A methionine on one of the target's helices is the landmark of this site, which also takes in a neighbouring helix and the C-terminal tail. The target is a YecA family protein from Paenibacillus, and the design is an 82-residue minibinder. All structures and binding effects here are inferred by computation, not observed.

Target: MQKLGRNEPCYCGSGIKYKRCCLNKNATNLAAPAPAAVIPTTPSAAPSIPQLIQEELSWENEVYQQTALNFYNQTQDLYPVVEVDQTIRLWNDYSTAEMPVIKKEGVFPAALEQCICSMNGHEITKAQLADKYDVSVATITQRANQIMSFAVPEQA

Starting binder: NPPGPDSAGGILAAENQMMEDLFAAMNLYKRIALAGEPERGEREFRREVEEIARKFPRFERKTSRLAPRILRFAPRQLAAAQ

This is the structural model for those sequences.
Amino acid sequence: MQKLGRNEPCYCGSGIKYKRCCLNKNATNLAAPAPAAVIPTTPSAAPSIPQLIQEELSWENEVYQQTALNFYNQTQDLYPVVEVDQTIRLWNDYSTAEMPVIKKEGVFPAALEQCICSMNGHEITKAQLADKYDVSVATITQRANQIMSFAVPEQA
Amino acid sequence: NPPGPDSAGGILAAENQMMEDLFAAMNLYKRIALAGEPERGEREFRREVEEIARKFPRFERKTSRLAPRILRFAPRQLAAAQ
Repeated sequence: MQKLGRNEPCYCGSGIKYKRCCLNKNATNLAAPAPAAVIPTTPSAAPSIPQLIQEELSWENEVYQQTALNFYNQTQDLYPVVEVDQTIRLWNDYSTAEMPVIKKEGVFPAALEQCICSMNGHEITKAQLADKYDVSVATITQRANQIMSFAVPEQA
Repeated sequence: NPPGPDSAGGILAAENQMMEDLFAAMNLYKRIALAGEPERGEREFRREVEEIARKFPRFERKTSRLAPRILRFAPRQLAAAQ
């Protein structure tokens, strides 16, 4: 059952329905009616990923922001938007904490694409990433593992 | 000659493979949990972690330290996808 958000509406078992597709107007046929307790809210839209990068997140250095934009441009049509969002937030946290030196523009976008695939079970070879971003497999491996080790938080 | 398993390059390669195997085990857990069997998923994850520790004995302590954190990370990934 695919769902967005964790609203606890009525006990009807389906919680959230995918009823609006702008192109189709095909509301998913509902097995159950929408709960009457759903509060009509003006959605304050979650930021788009470019808005997230440019307006919502703070960056220690503009080079880290540019890295996030490059990563987005290279991956926006390849992976689910939620995974790209999460990976950009990870990069923001990582770059703020570690302040890595960026010697070559493609290094961290390649490492981040490896991270999105490793963390979400997508298949890609490091040779494909090395070709795509013009960086070595060894560099991608090292940087991706550094970021992924950071993503798994230490016990407080 | 390619670097030997005890060289600095060989040690780094083994550590990197250990990390990749841990995240593969996490993705196995996520698939099983999404299929409605989170308890079986935890058992399979622990089995995979034991295999990883045997495959990379040099990193047994790091594997043991990281595995429970990775297991807690997986439910956060599932919740964030909602």

At the start, binder helix 1 sets Phe23 against target Met119, Met148 and Val152, and pairs Glu20 with target Lys126. Binder helix 3 covers Met119 and the tail from Val152 to Glu154. Each trial mutates the current lead, meaning the best design so far.

Trial 1, R69Y/Q82M, is a predicted regression from the starting design. Binder Arg69 lies against target Pro153 and Glu154, while binder Gln82 has no lasting contact. Removing a positive charge beside a glutamate may hurt, but the variant cannot be placed reliably and neither mutation is isolated.

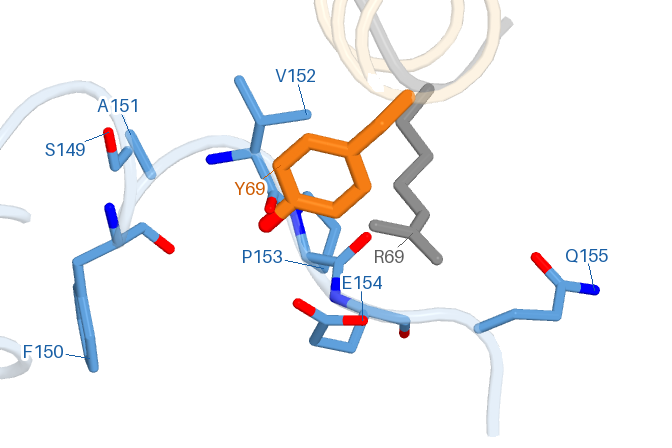
R69Y overlaid on the earlier pose beside target Ser149 to Gln155, with the old side chain gray, the new one orange and target residues blue. Only one of the repeated predictions is pictured each time, with dashes for its possible hydrogen bonds; the text goes by what most predictions agree on, which may be fewer bonds.

From what the model says, R65Y/R69L/I70V in trial 2 likely diminishes binding. In the lead, binder Arg65 forms a salt bridge with target Glu154, Arg69 rests on the same tail, and Ile70 meets target Val152. No convincing complex emerges, plausibly because both arginines near that acidic residue are gone.

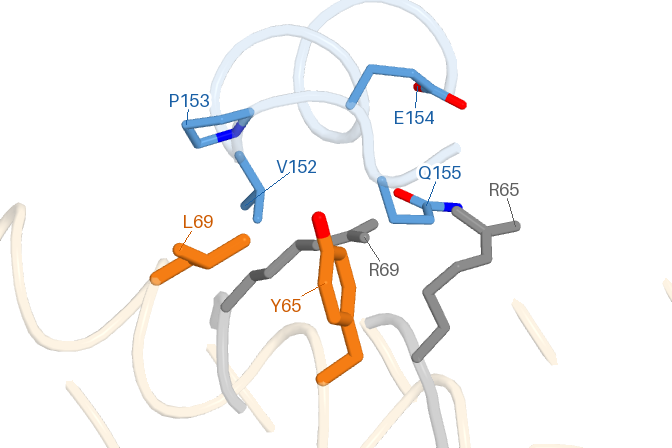
R69L and R65Y near target Val152, Pro153, Glu154 and Gln155.

For trial 3, E15D/P75R, the computed verdict is beneficial, making this the current lead. Neither binder position touches the target steadily before or after, and binder Asn16 loses its packing against target Asn145. The contacts don't explain the gain.

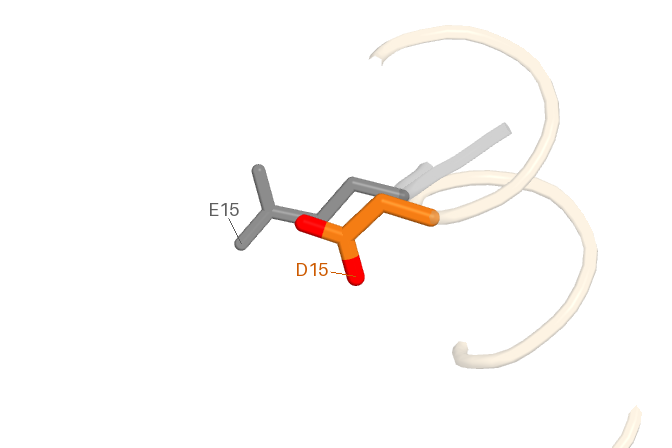
E15D, with no target residue close enough to draw.

With F23V/R69K in trial 4, the modelled association is far weaker than in the current lead. Binder Phe23 had leaned on target Met148, and Arg69 on target Pro153 and Glu154; the variant's placement is uncertain. Lysine keeps the charge whereas valine lacks the ring's reach, so F23V is the likelier culprit, though unproven.

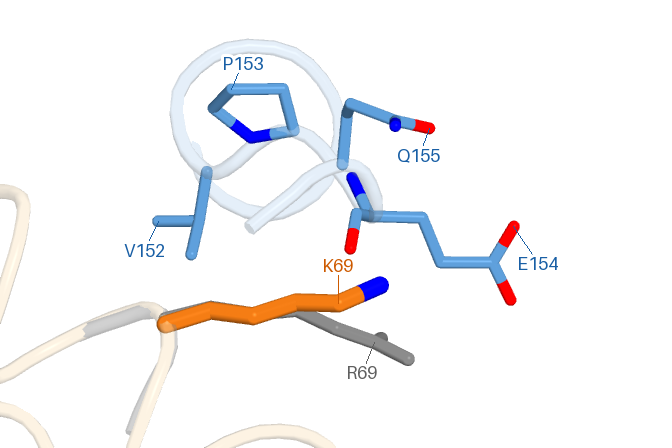
R69K overlaid on the earlier pose beside target Val152 to Gln155.

Trial 5 examines P2N/F45Y, and the predicted result is a gain, so both mutations carry forward. Binder position 2 is in a loop and 45 in helix 2. Neither engages the target in either design, leaving the cause open.

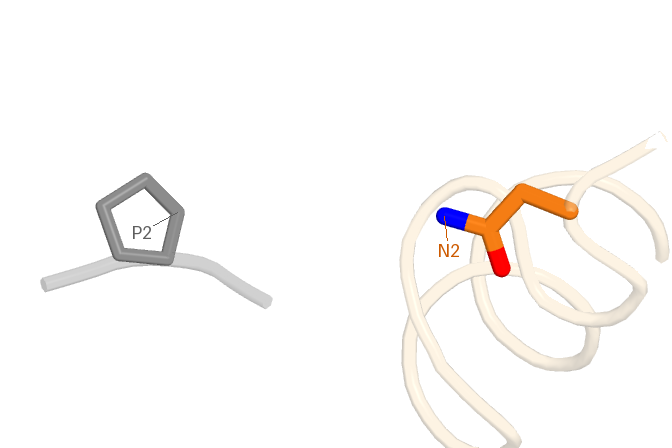
P2N, with the old binder overlaid on the new pose and no target residue nearby.

Binding after L66N/F73H, trial 6, is expected to be far weaker. On binder helix 3, Leu66 grazes target Val152 and Phe73 covers target Met119 and Val152. The replacements give no trustworthy pose, presumably because polar groups make poor partners for these greasy side chains.

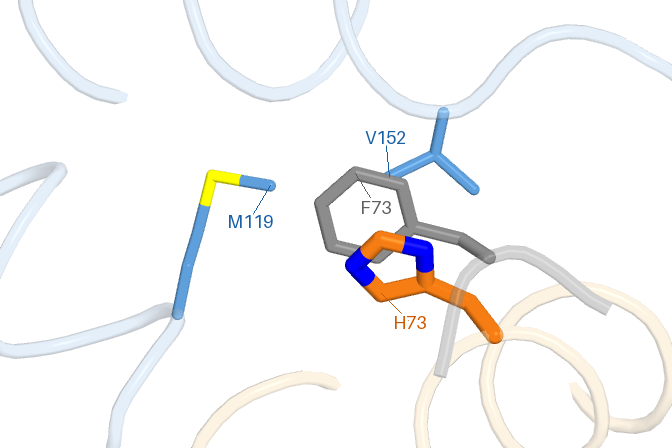
F73H beside target Met119 and Val152.

Trial 7, E20V, comes out as a predicted step back. Binder Glu20 gives up its salt bridge to target Lys126, and valine only brushes Lys126, Thr141 and Asn145. Binder Asn16 gains a backbone hydrogen bond to target Asn145, but Arg69 loses its bonds to the tail's backbone. Light packing apparently fails to repay these losses in this setting.

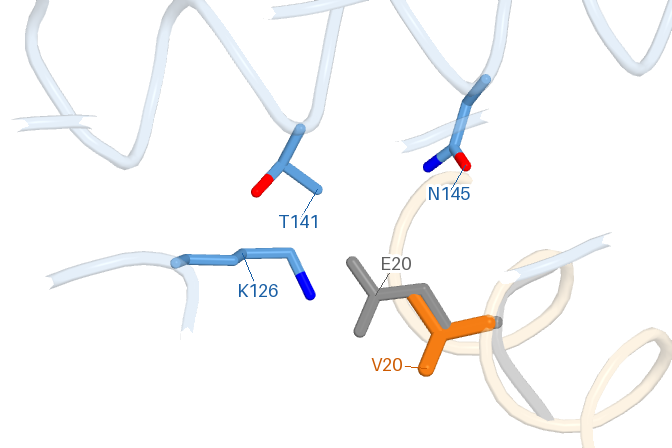
E20V near target Lys126, Thr141 and Asn145, with the old binder overlaid on the new pose.

The model suggests that G9A, trial 8, has little effect on binding, so the lead stays. Alanine generally suits a helix better than glycine, but this spot on binder helix 1 makes no consistent target contact with either.

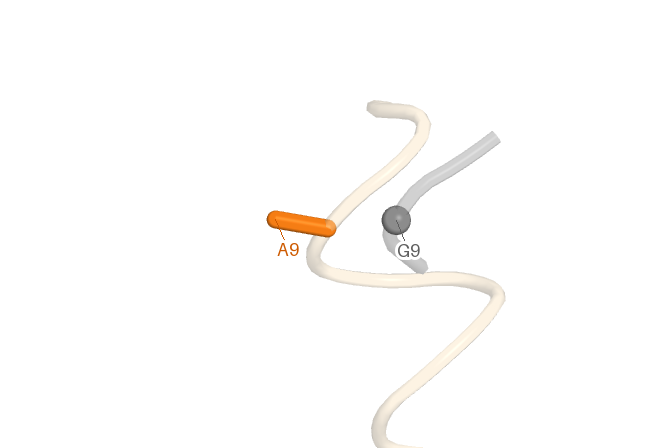
G9A, with no target residue within drawing range.

The computed verdict on F23M in trial 9 is strongly detrimental. Binder Phe23 contacts target Met119 and Met148; methionine keeps Met148 but trades Met119 for Ser118. Binder Arg69 also loses a hydrogen bond to the backbone of target Glu154. This single mutation suggests that hydrophobicity alone is insufficient, and that the broad, rigid ring matters.

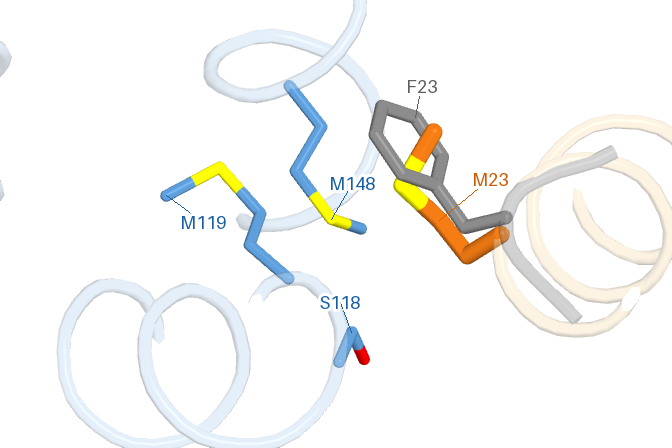
F23M among target Ser118, Met119 and Met148, with the old binder overlaid on the new pose.

In trial 10's F23N/L66Q variant, the predicted hold on the target is much weaker. Amides replace both the binder's ring against target Met119 and Met148 and its light touch on Val152, and no dependable arrangement results. Burying amides costs their hydrogen bonds to water, which this patch probably cannot replace.

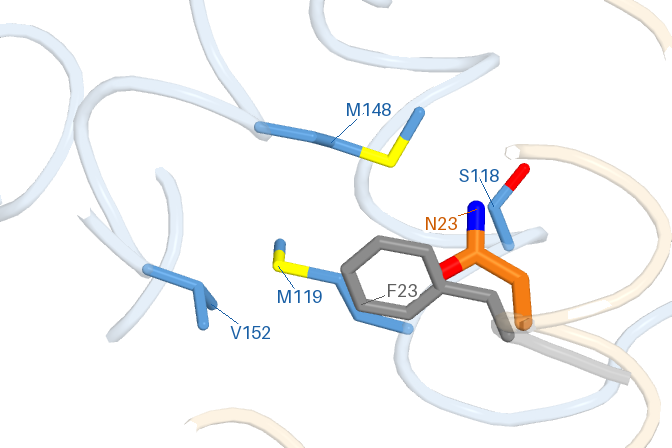
F23N overlaid on the earlier pose among target Ser118, Met119, Met148 and Val152.

Trial 11 tests I70W/F73I/Q77L, and the result is a loss in modelled binding. The pose shifts: binder position 70 leaves target Val152 for Leu90, Met119 and Met148, while position 73 leaves target Met119 and Val152 for Gln86. Binder Leu77 meets target Val82 and Glu83 but cannot keep glutamine's hydrogen bond to Asn120. New hydrogen bonds appear, yet the salt bridge to target Lys126 breaks. The new contacts seem worth less than those displaced.

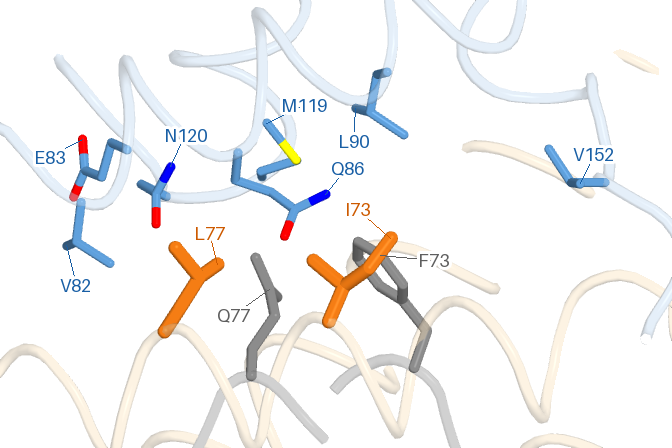
Q77L and F73I with target Val82, Glu83, Gln86, Leu90, Met119, Asn120 and Val152.

Predicted binding after E20V/M26S/S64G, trial 12, is far stronger, and this becomes the current lead. Binder Val20 again forfeits the salt bridge and only skims the target, Ser26 drops methionine's contact with target Met119, and position 64 stays off the interface. The binder repositions, however, bringing Leu12 onto target Gln142 and letting Asn16 hydrogen bond to target Lys126 and pack against Asn145. That new fit may explain the gain. Since E20V alone hurt the same lead, one or both companion mutations must matter.

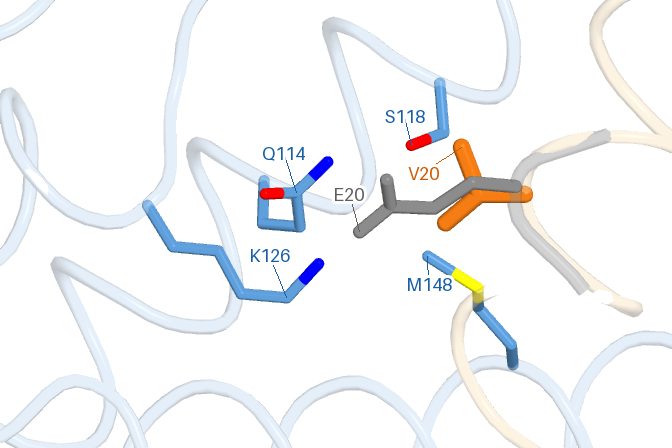
E20V near target Gln114, Ser118, Lys126 and Met148, with the old binder overlaid on the new pose.

Trial 13, N16D/F73W, is a large predicted regression. Binder Asp16 turns the hydrogen bond with target Lys126 into a salt bridge, while Trp73 keeps target Met119 but loses Val152. The binder moves, and its Lys62 and Leu66 stop packing against target Glu154. Tryptophan may be too bulky, although the aspartate could also be responsible.

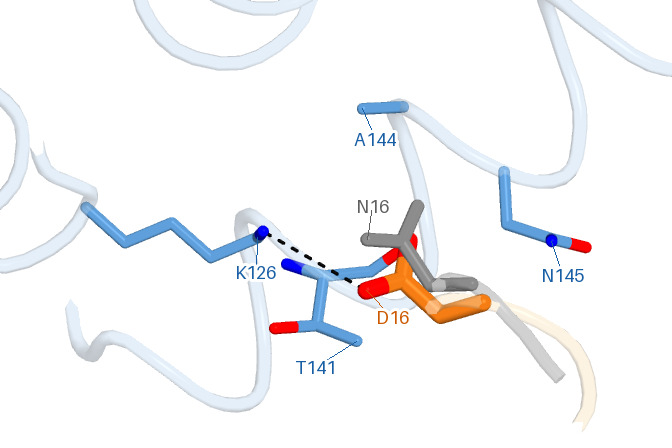
N16D beside target Lys126, Thr141, Ala144 and Asn145.

According to the model, I70V in trial 14 likely leaves binding about the same, and it isn't kept. Either binder residue reaches target Val152, so isoleucine's extra carbon appears dispensable.

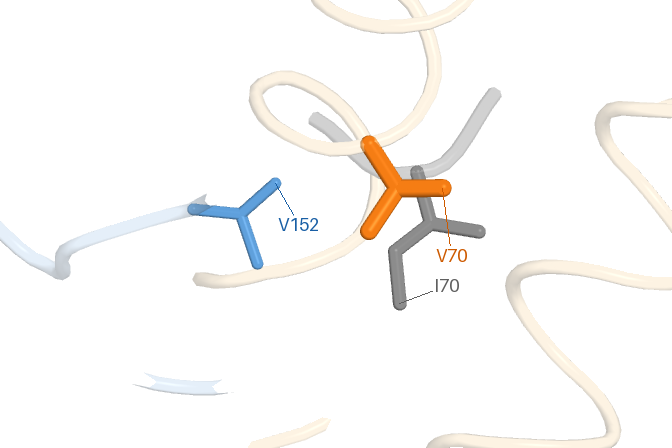
I70V beside target Val152.

Trial 15, L66F, is computed to be beneficial and joins the current lead. Binder Leu66 had rested on target Glu154, whereas phenylalanine settles against Ser149 and Val152. Binder Arg69 now packs against Val152 too. Better nonpolar coverage seems to outweigh the lost salt bridges from binder Lys62 and Arg65 to target Glu154.

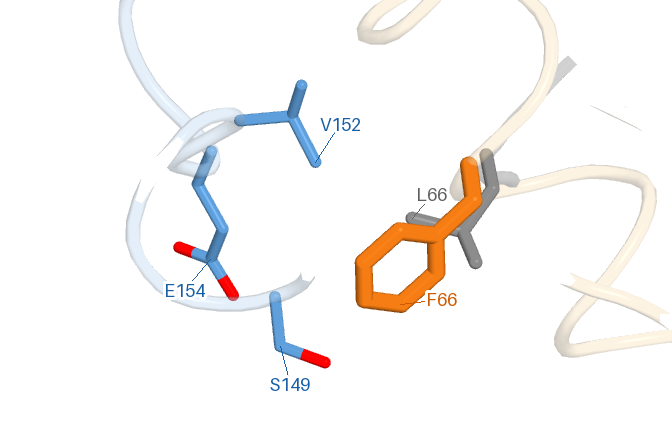
L66F with target Ser149, Val152 and Glu154.

With V20Y/F23L/Q77Y in trial 16, the interaction is predicted to be far weaker than the current lead's. In the lead, binder Val20 lightly touches target Ser118 and Met148, Phe23 spans those plus Met119 and Val152, and Gln77 hydrogen bonds to target Asn120 and the Met119 backbone. The variant has no well-defined pose, so crowding by tyrosine, the missing ring at 23 and lost hydrogen bonds all remain possible causes.

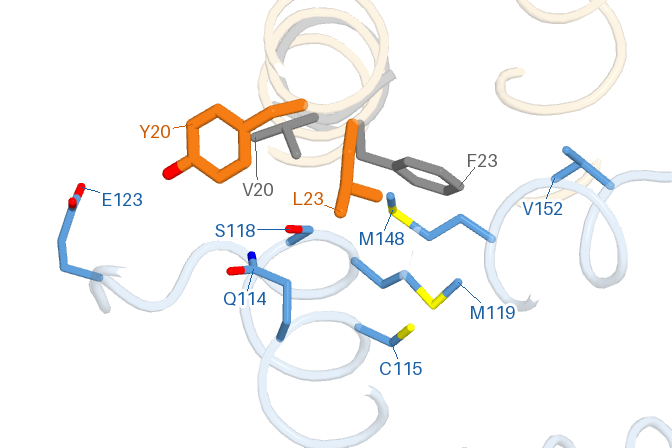
F23L and V20Y overlaid on the earlier pose near target residues including Ser118, Met119, Met148 and Val152.

The best design overall comes from trial 15. It carries P2N/E15D/E20V/M26S/F45Y/S64G/L66F/P75R, has a confidently modelled interface, and is predicted to bind far better than the start.

Final binder: NNPGPDSAGGILAADNQMMVDLFAASNLYKRIALAGEPERGEREYRREVEEIARKFPRFERKTGRFAPRILRFARRQLAAAQ

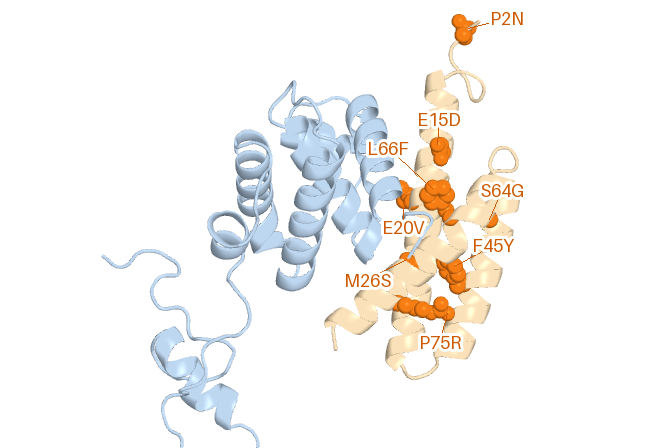
The final complex, with the target pale blue, the binder pale orange and side chains that differ from the start as orange spheres.

The predictions favor aromatic cover over the target's Met119, Met148 and Val152. That means phenylalanine at binder positions 23 and 66, each supported by a single mutation, and probably at 73, which was only changed in combination. Isoleucine or valine serves at 70.

Around that core, the favored design has polar side chains: binder Asp15 bonds to target Asn145, Asn16 to target Lys126, and Asn27, Lys30 and Gln77 to the target's Ser118 to Asn120 stretch. Binder Arg69 and Arg72 hold the tail's backbone. These roles rest mostly on modelled contacts rather than isolated tests. Salt bridges look negotiable when the overall fit improves. The predictions argue against replacing Phe23 and, less directly, against making 66 or 73 polar, putting tryptophan at 70 or 73, or giving up Arg69 or Gln77.